# A nanobody against a Leptospiraceae GatB/YqeY protein

The binder covers a largely helical surface of a GatB/YqeY domain-containing protein from Leptospiraceae, where basic, polar and hydrophobic side chains lie close together. All structures and binding outcomes here are computed predictions, not laboratory measurements.

Target sequence: MLFERMQKESLEARKARDTVKAGVLTTALSQVKAIAIDDGHRAPNDADVLKVVRQFLKSVEENLALAAQGKMDASRADAFKVEKEVLLSYLPQQMSADDLRAALKKSGAKNIGEAMKYLKANHDGQYDGKLASEIAKEVIV

Starting nanobody: QVQLQESGGGLVQAGGSLRLSCAASGSVSDIIQAGWYRQAPGKQREFVAISGGSIIVYAGSVKGRFTISRDNAKNTVYLQMNSLEPEDTAVYYCNVIIDDDDYWGQGTQVTVSA

The two are predicted to dock like this:
Amino acid sequence: MLFERMQKESLEARKARDTVKAGVLTTALSQVKAIAIDDGHRAPNDADVLKVVRQFLKSVEENLALAAQGKMDASRADAFKVEKEVLLSYLPQQMSADDLRAALKKSGAKNIGEAMKYLKANHDGQYDGKLASEIAKEVIV
Amino acid sequence: QVQLQESGGGLVQAGGSLRLSCAASGSVSDIIQAGWYRQAPGKQREFVAISGGSIIVYAGSVKGRFTISRDNAKNTVYLQMNSLEPEDTAVYYCNVIIDDDDYWGQGTQVTVSA
């Protein structure tokens, strides 16, 4: 189960004094527990973990975009890169360009808007949005 | 061992601001998470703001109004609270996680009058 894995990896990072990894995982666990508490004090589940991981990845990727614009010192940017790699390890494997081509051809979408809507409806959280947009432009033309 | 001391609470009118401080003393090593929690009378303690690694998370009810920050040189965690509402009335607790241990402050009362 992803929750138990995250607990184990958080503890290992703390023992190794890997402050960046420990910080992101411990903070993710806090949010996963909060979701379950707010939902009738149920036990945390894998869906809670995936929701938090996706929310944190959105934040991390926004900050990495700032780093690419030269708006961040190198040590902060490196921390976000580590956090991204750690968080991605909890997600299902991301779709390749070939996977996206196959999915969009199967969808029958006739424009970019339909293509992106199809991917969100059927493959949400399984692809890089920039890559998906590029492949949609390739396939739909 | 680590001891936490909160300060900066008090009585304030709705729309006002307060800045809470949490000073850590003792054998303070790498802080992996720092946060603020609150407990209103008759309610469970809830998170307000949490910082770990490069991630900062706010409870939905305080997002945009509260800001968590740290001064690592002083081992101090802050909560800037703006646009306070009566619903923000609670005892506020700071929490830090260092190595394998959680540390909690004694709490500081925040009261927001209409």

Numbering is sequential along each chain, with no antibody scheme. Swaps are always in the binder, and each design is built on and compared with the parent, the best design so far.

## CDR1 and CDR2 on the helical face

For the G52D design, the interface is predicted to bind far worse. The parent's G52, in CDR2, makes a backbone hydrogen bond to target T27. With aspartate there, no reliable binding arrangement emerges, so this parent may have trouble accommodating the side chain.

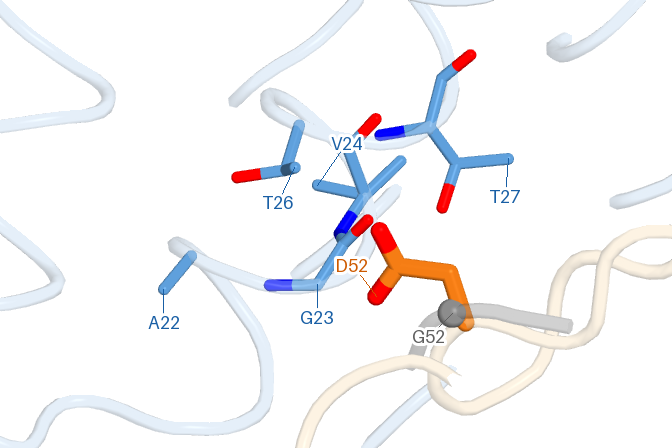
G52D, laid onto the parent's pose near target G23, V24 and T27, with the old side chain gray, the new one orange and target residues blue. The close-ups each come from a single predicted structure, whose polar contacts are dashed; a bond that most other predictions lack is treated as absent in the text.

Q33V+G53Y, set against the parent, is a far weaker predicted binder. In CDR1, V33 still rests on target T26 but cannot make glutamine's hydrogen bonds to T27 and S30. Y53 reaches target V20, and binder I55 gains target V60. However, binder D30 loses its salt bridge to target R17, and binder S54 its backbone bond to target E83. Either swap could be responsible.

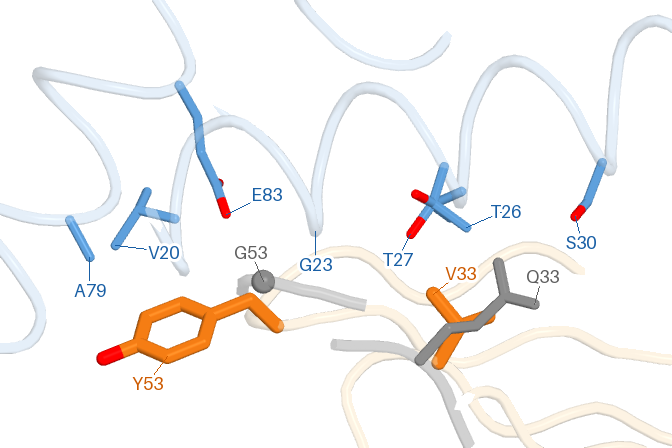
Q33V+G53Y near target V20, T26, T27 and S30.

The computed verdict on I32L is a loss. Isoleucine in CDR1 lies against target T19, A22 and T26, whereas leucine keeps A22 and trades the threonines for R14. The D30 salt bridge also goes, suggesting that isoleucine's shape helps seat the loop.

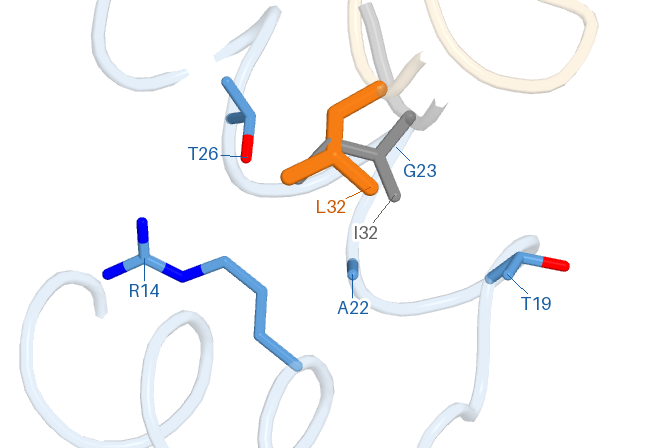
I32L among target R14, T19, A22 and T26.

With G52M, predicted binding deteriorates sharply. Glycine's backbone bond to target T27 gives way to a complex with no dependable placement. Methionine is neutral, so charge alone is unlikely to explain this parent's sensitivity at 52.

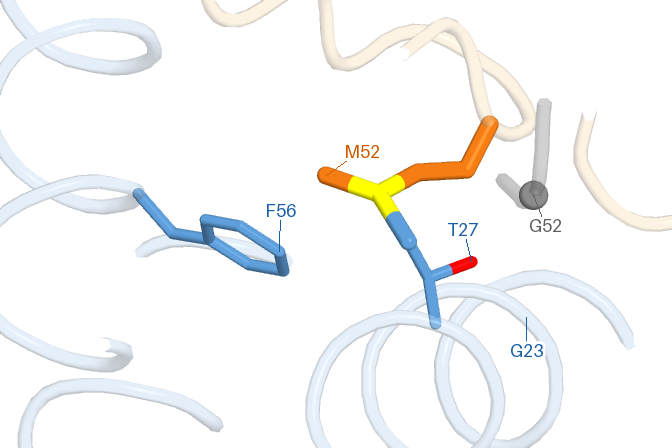
G52M near target G23, T27 and F56.

For S29I, the modelled interface binds about the same. This CDR1 serine has no consistent partner, and isoleucine only grazes target R17, probably burying too little surface to matter. The parent keeps serine.

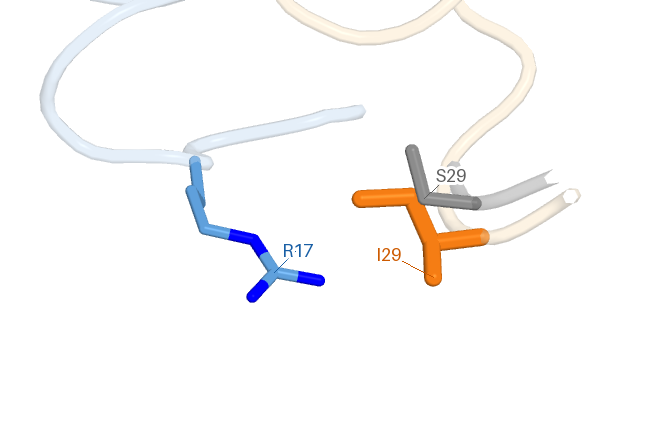
S29I beside target R17.

## The rest of CDR2, with CDR3

I50D+S54R is expected to be a far weaker binder than the parent. In CDR2, I50 brushes target T27, S30 and Q31, while S54 rests on target F80 and hydrogen-bonds to E83. The design cannot be placed with confidence. Burying an acid at 50 or fitting a long arginine at 54 could each be costly.

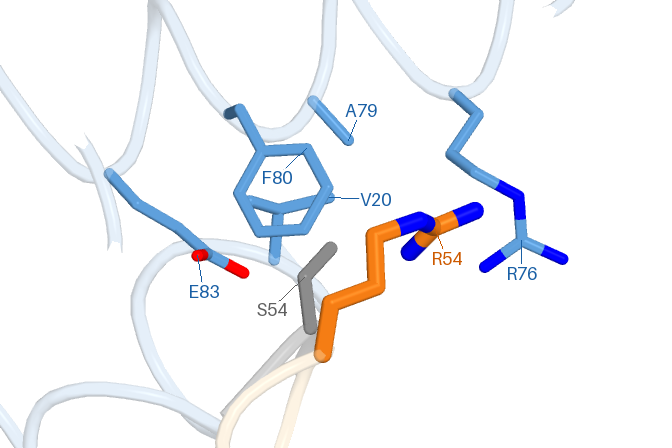
S54R near target R76, F80 and E83.

V57F comes out as a predicted loss. Phenylalanine meets the same target residues as valine, Q31 and F56, and binder I55 gains target V24. The contacts do not explain the decline, though the ring may fit less comfortably.

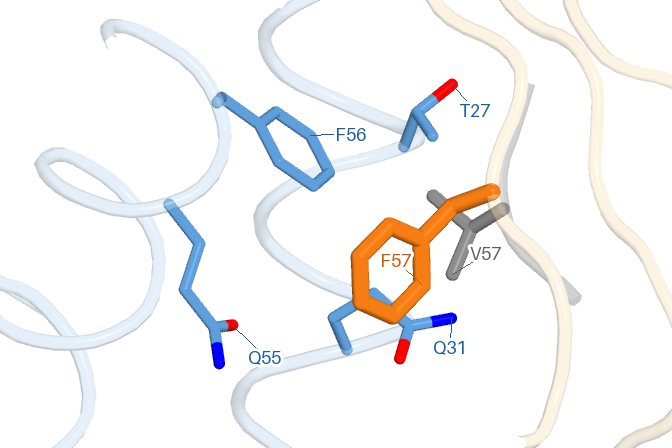
V57F beside target Q31 and F56.

With S54T+D102L, computed binding deteriorates. Threonine keeps serine's contact with target F80 and its hydrogen bonds to E83, and adds packing on E83. Position 102 in CDR3 has no stable partner before or after, while binder D100 gains a salt bridge to target R14. These contacts offer no clear cause.

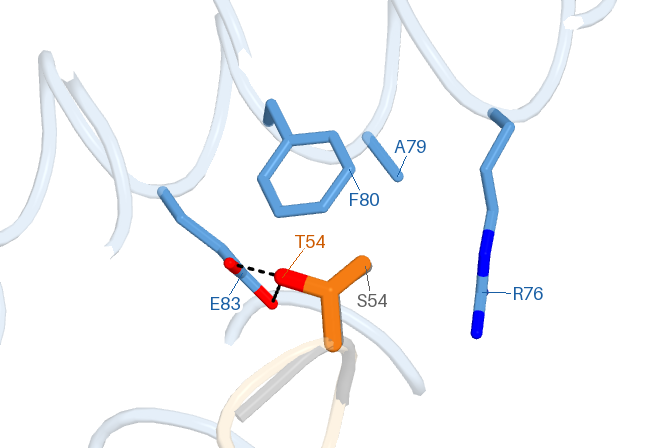
S54T near target F80 and E83.

For G52A+D100E, the interface is predicted to bind far worse. The parent's G52 bonds to target T27, and its D100 just reaches target L11 and R14. The design yields no trustworthy arrangement, echoing the earlier swaps at 52, although E100 may contribute.

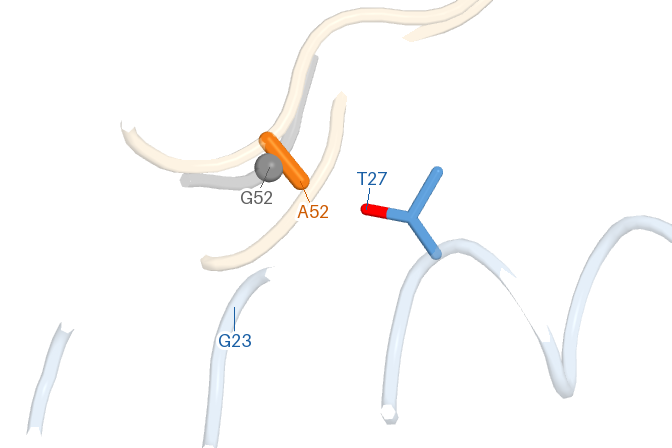
G52A near target G23 and T27.

## CDR3 at the basic patch, with CDR2

D99L, set against the parent, is a stronger predicted binder and becomes the new parent. Aspartate in CDR3 forms a salt bridge with target R17. Leucine instead packs against R14 and R17 and makes a backbone hydrogen bond to R14. Arginine has a hydrocarbon stem, and covering it may be worth more than an ion pair that competes with water.

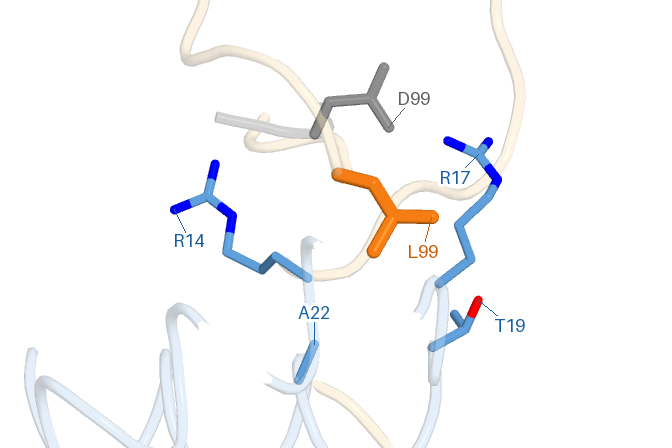
D99L beside target R14 and R17.

The modelled verdict on I97K is neutral. Both CDR3 side chains lie against target T26, so lysine's carbon chain probably stands in for isoleucine. The parent keeps I97.

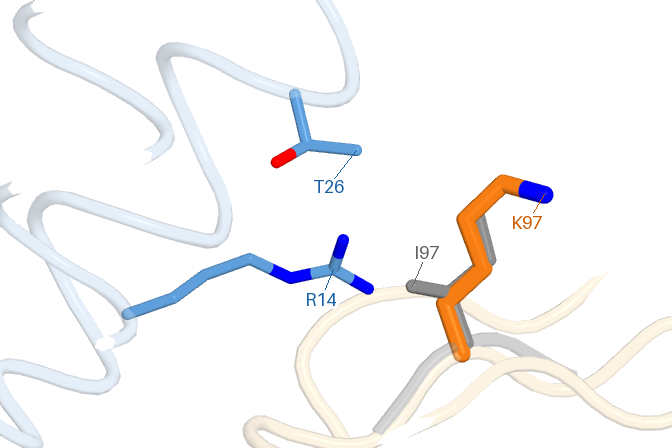
I97K near target R14 and T26.

With I55R+I97M, expected binding deteriorates greatly. R55 keeps isoleucine's contacts with target T27 and F56 and adds a salt bridge to E83, while M97 still meets target T26. The contacts do not account for the drop. Placing a charge beside hydrophobic F56 may be costly, but neither swap is tested alone.

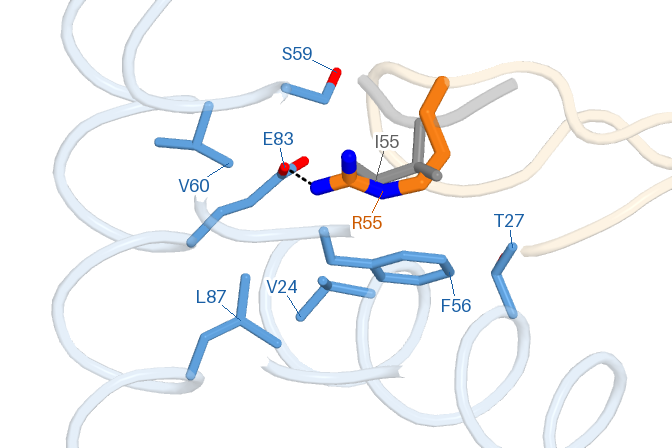
I55R near target T27, F56 and E83.

For G52D+D100L, the interface is predicted to bind better, and both swaps are carried forward. In this parent, G52 only skims target G23 and T27. D52 packs on G23 and hydrogen-bonds to the backbone of V24, despite lying near the like charge of target E83. L100 exchanges aspartate's salt bridge with target R17 for packing on K15.

Nearby, binder S54 loses its hydrogen bonds to target E83, and binder I55 shifts from target T27 to V60. G52D alone fares badly in the starting nanobody, so its effect seems to depend on the leucines at 99, 100 or both. Neither new swap can take sole credit.

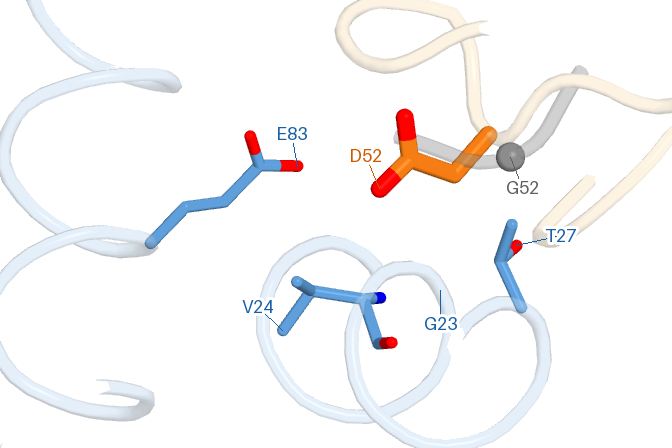
G52D near target G23, V24, T27 and E83.

I97V is a weaker computed binder than the parent. Isoleucine lightly touches target R14 and T26, and the shorter valine reaches only R14. Since lysine is tolerated in an earlier design, reach toward T26 may matter more than hydrophobicity.

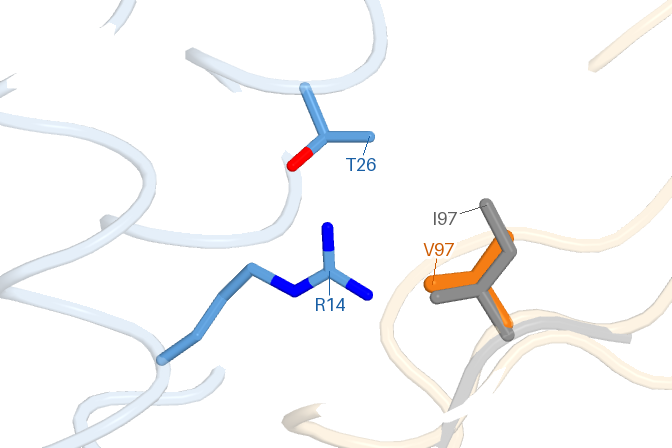
I97V near target R14 and T26.

## The CDR2 turn and its surroundings

The predicted verdict on S54M is a gain, making this design the parent. Serine by now rests only on target F80, while methionine spreads across R76, A79, F80 and E83. Binder G53 also gains a backbone hydrogen bond to target R76. With serine's bonds to E83 already gone, a flexible nonpolar chain probably adds buried surface at little cost.

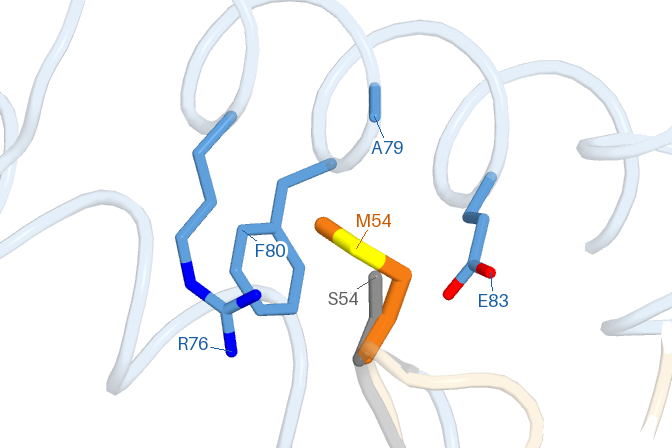
S54M among target R76, A79, F80 and E83.

With I55P, modelled binding deteriorates severely. Isoleucine sits against target F56 and V60, but the proline design finds no convincing placement. Proline restricts the backbone and lacks an amide hydrogen, so it may distort the turn.

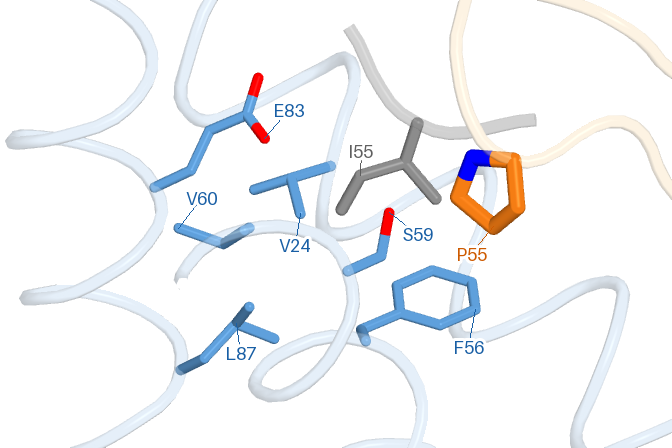
I55P near target F56 and V60.

For I55F, the interface is expected to bind far worse. The ring keeps target F56 and V60 and adds V24. Elsewhere, binder I32 and I50 lose their packing on target T26 and T27 respectively, and binder Q33 loses its hydrogen bond to target S30. The extra bulk may lever the nanobody away from that helix.

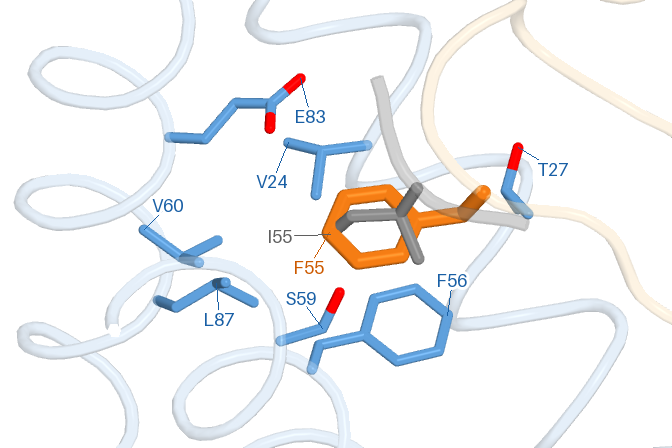
I55F among target V24, F56 and V60.

G53A+L99V, set against the parent, is a far weaker predicted binder. A53 loses glycine's backbone bond to target R76 and hardly reaches that residue. V99 keeps the backbone bond to target R14 but no longer packs on R17. Binder D30 and I32 also lose their packing on target T19 and T26 respectively. Both ends of the interface appear to loosen, and the swaps' shares cannot be separated.

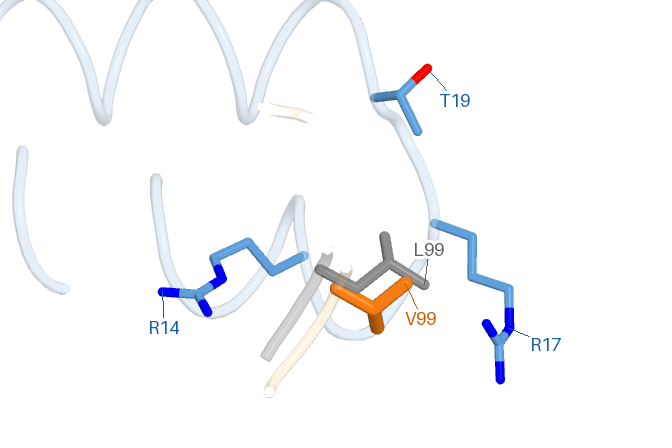
L99V near target R14, R17 and T19.

## What the target wants

The best design carries G52D+S54M+D99L+D100L. It has a confidently modelled interface and is predicted to bind far better than the starting nanobody.

Final sequence: QVQLQESGGGLVQAGGSLRLSCAASGSVSDIIQAGWYRQAPGKQREFVAISDGMIIVYAGSVKGRFTISRDNAKNTVYLQMNSLEPEDTAVYYCNVIILLDDYWGQGTQVTVSA

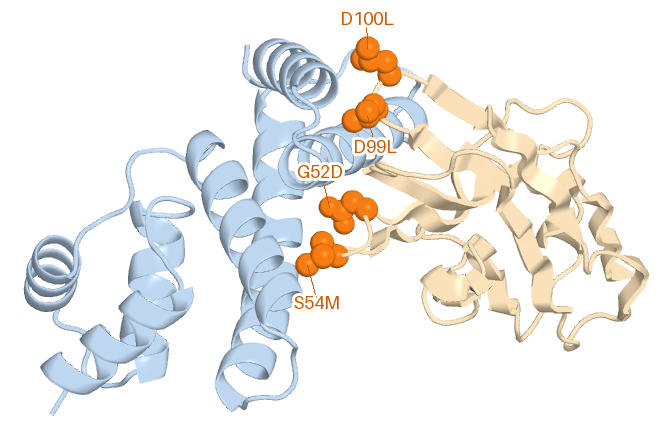
The final complex, with the target pale blue, the binder pale orange and the side chains that differ from the start as orange spheres.

At the target's basic patch of R14, K15 and R17, the predictions favor leucine at binder 99 and, as part of a paired swap, at 100, with binder D30 retaining a salt bridge to R17. Along the adjoining helix, they favor keeping binder I32 against target T19, A22 and T26, and binder Q33 for hydrogen bonds to target T27 and S30. Binder I50 and framework F47 add packing on target T27 and on Q31 and A34, respectively. Position 97 seems to need more reach than valine offers.

In CDR2, the predictions favor methionine at 54 over target A79 and F80, and moderately sized branched side chains at 55 and 57 against target F56. Glycine at 53 bonds to target R76 and is best kept, though it is replaced only in paired swaps. Aspartate at 52 is supported only alongside the CDR3 leucines.

The predictions argue against aromatic rings at 55 and 57, proline at 55 and leucine at 32. They also caution against judging a swap by its new contacts alone, since an added salt bridge or packing partner can accompany weaker modelled binding.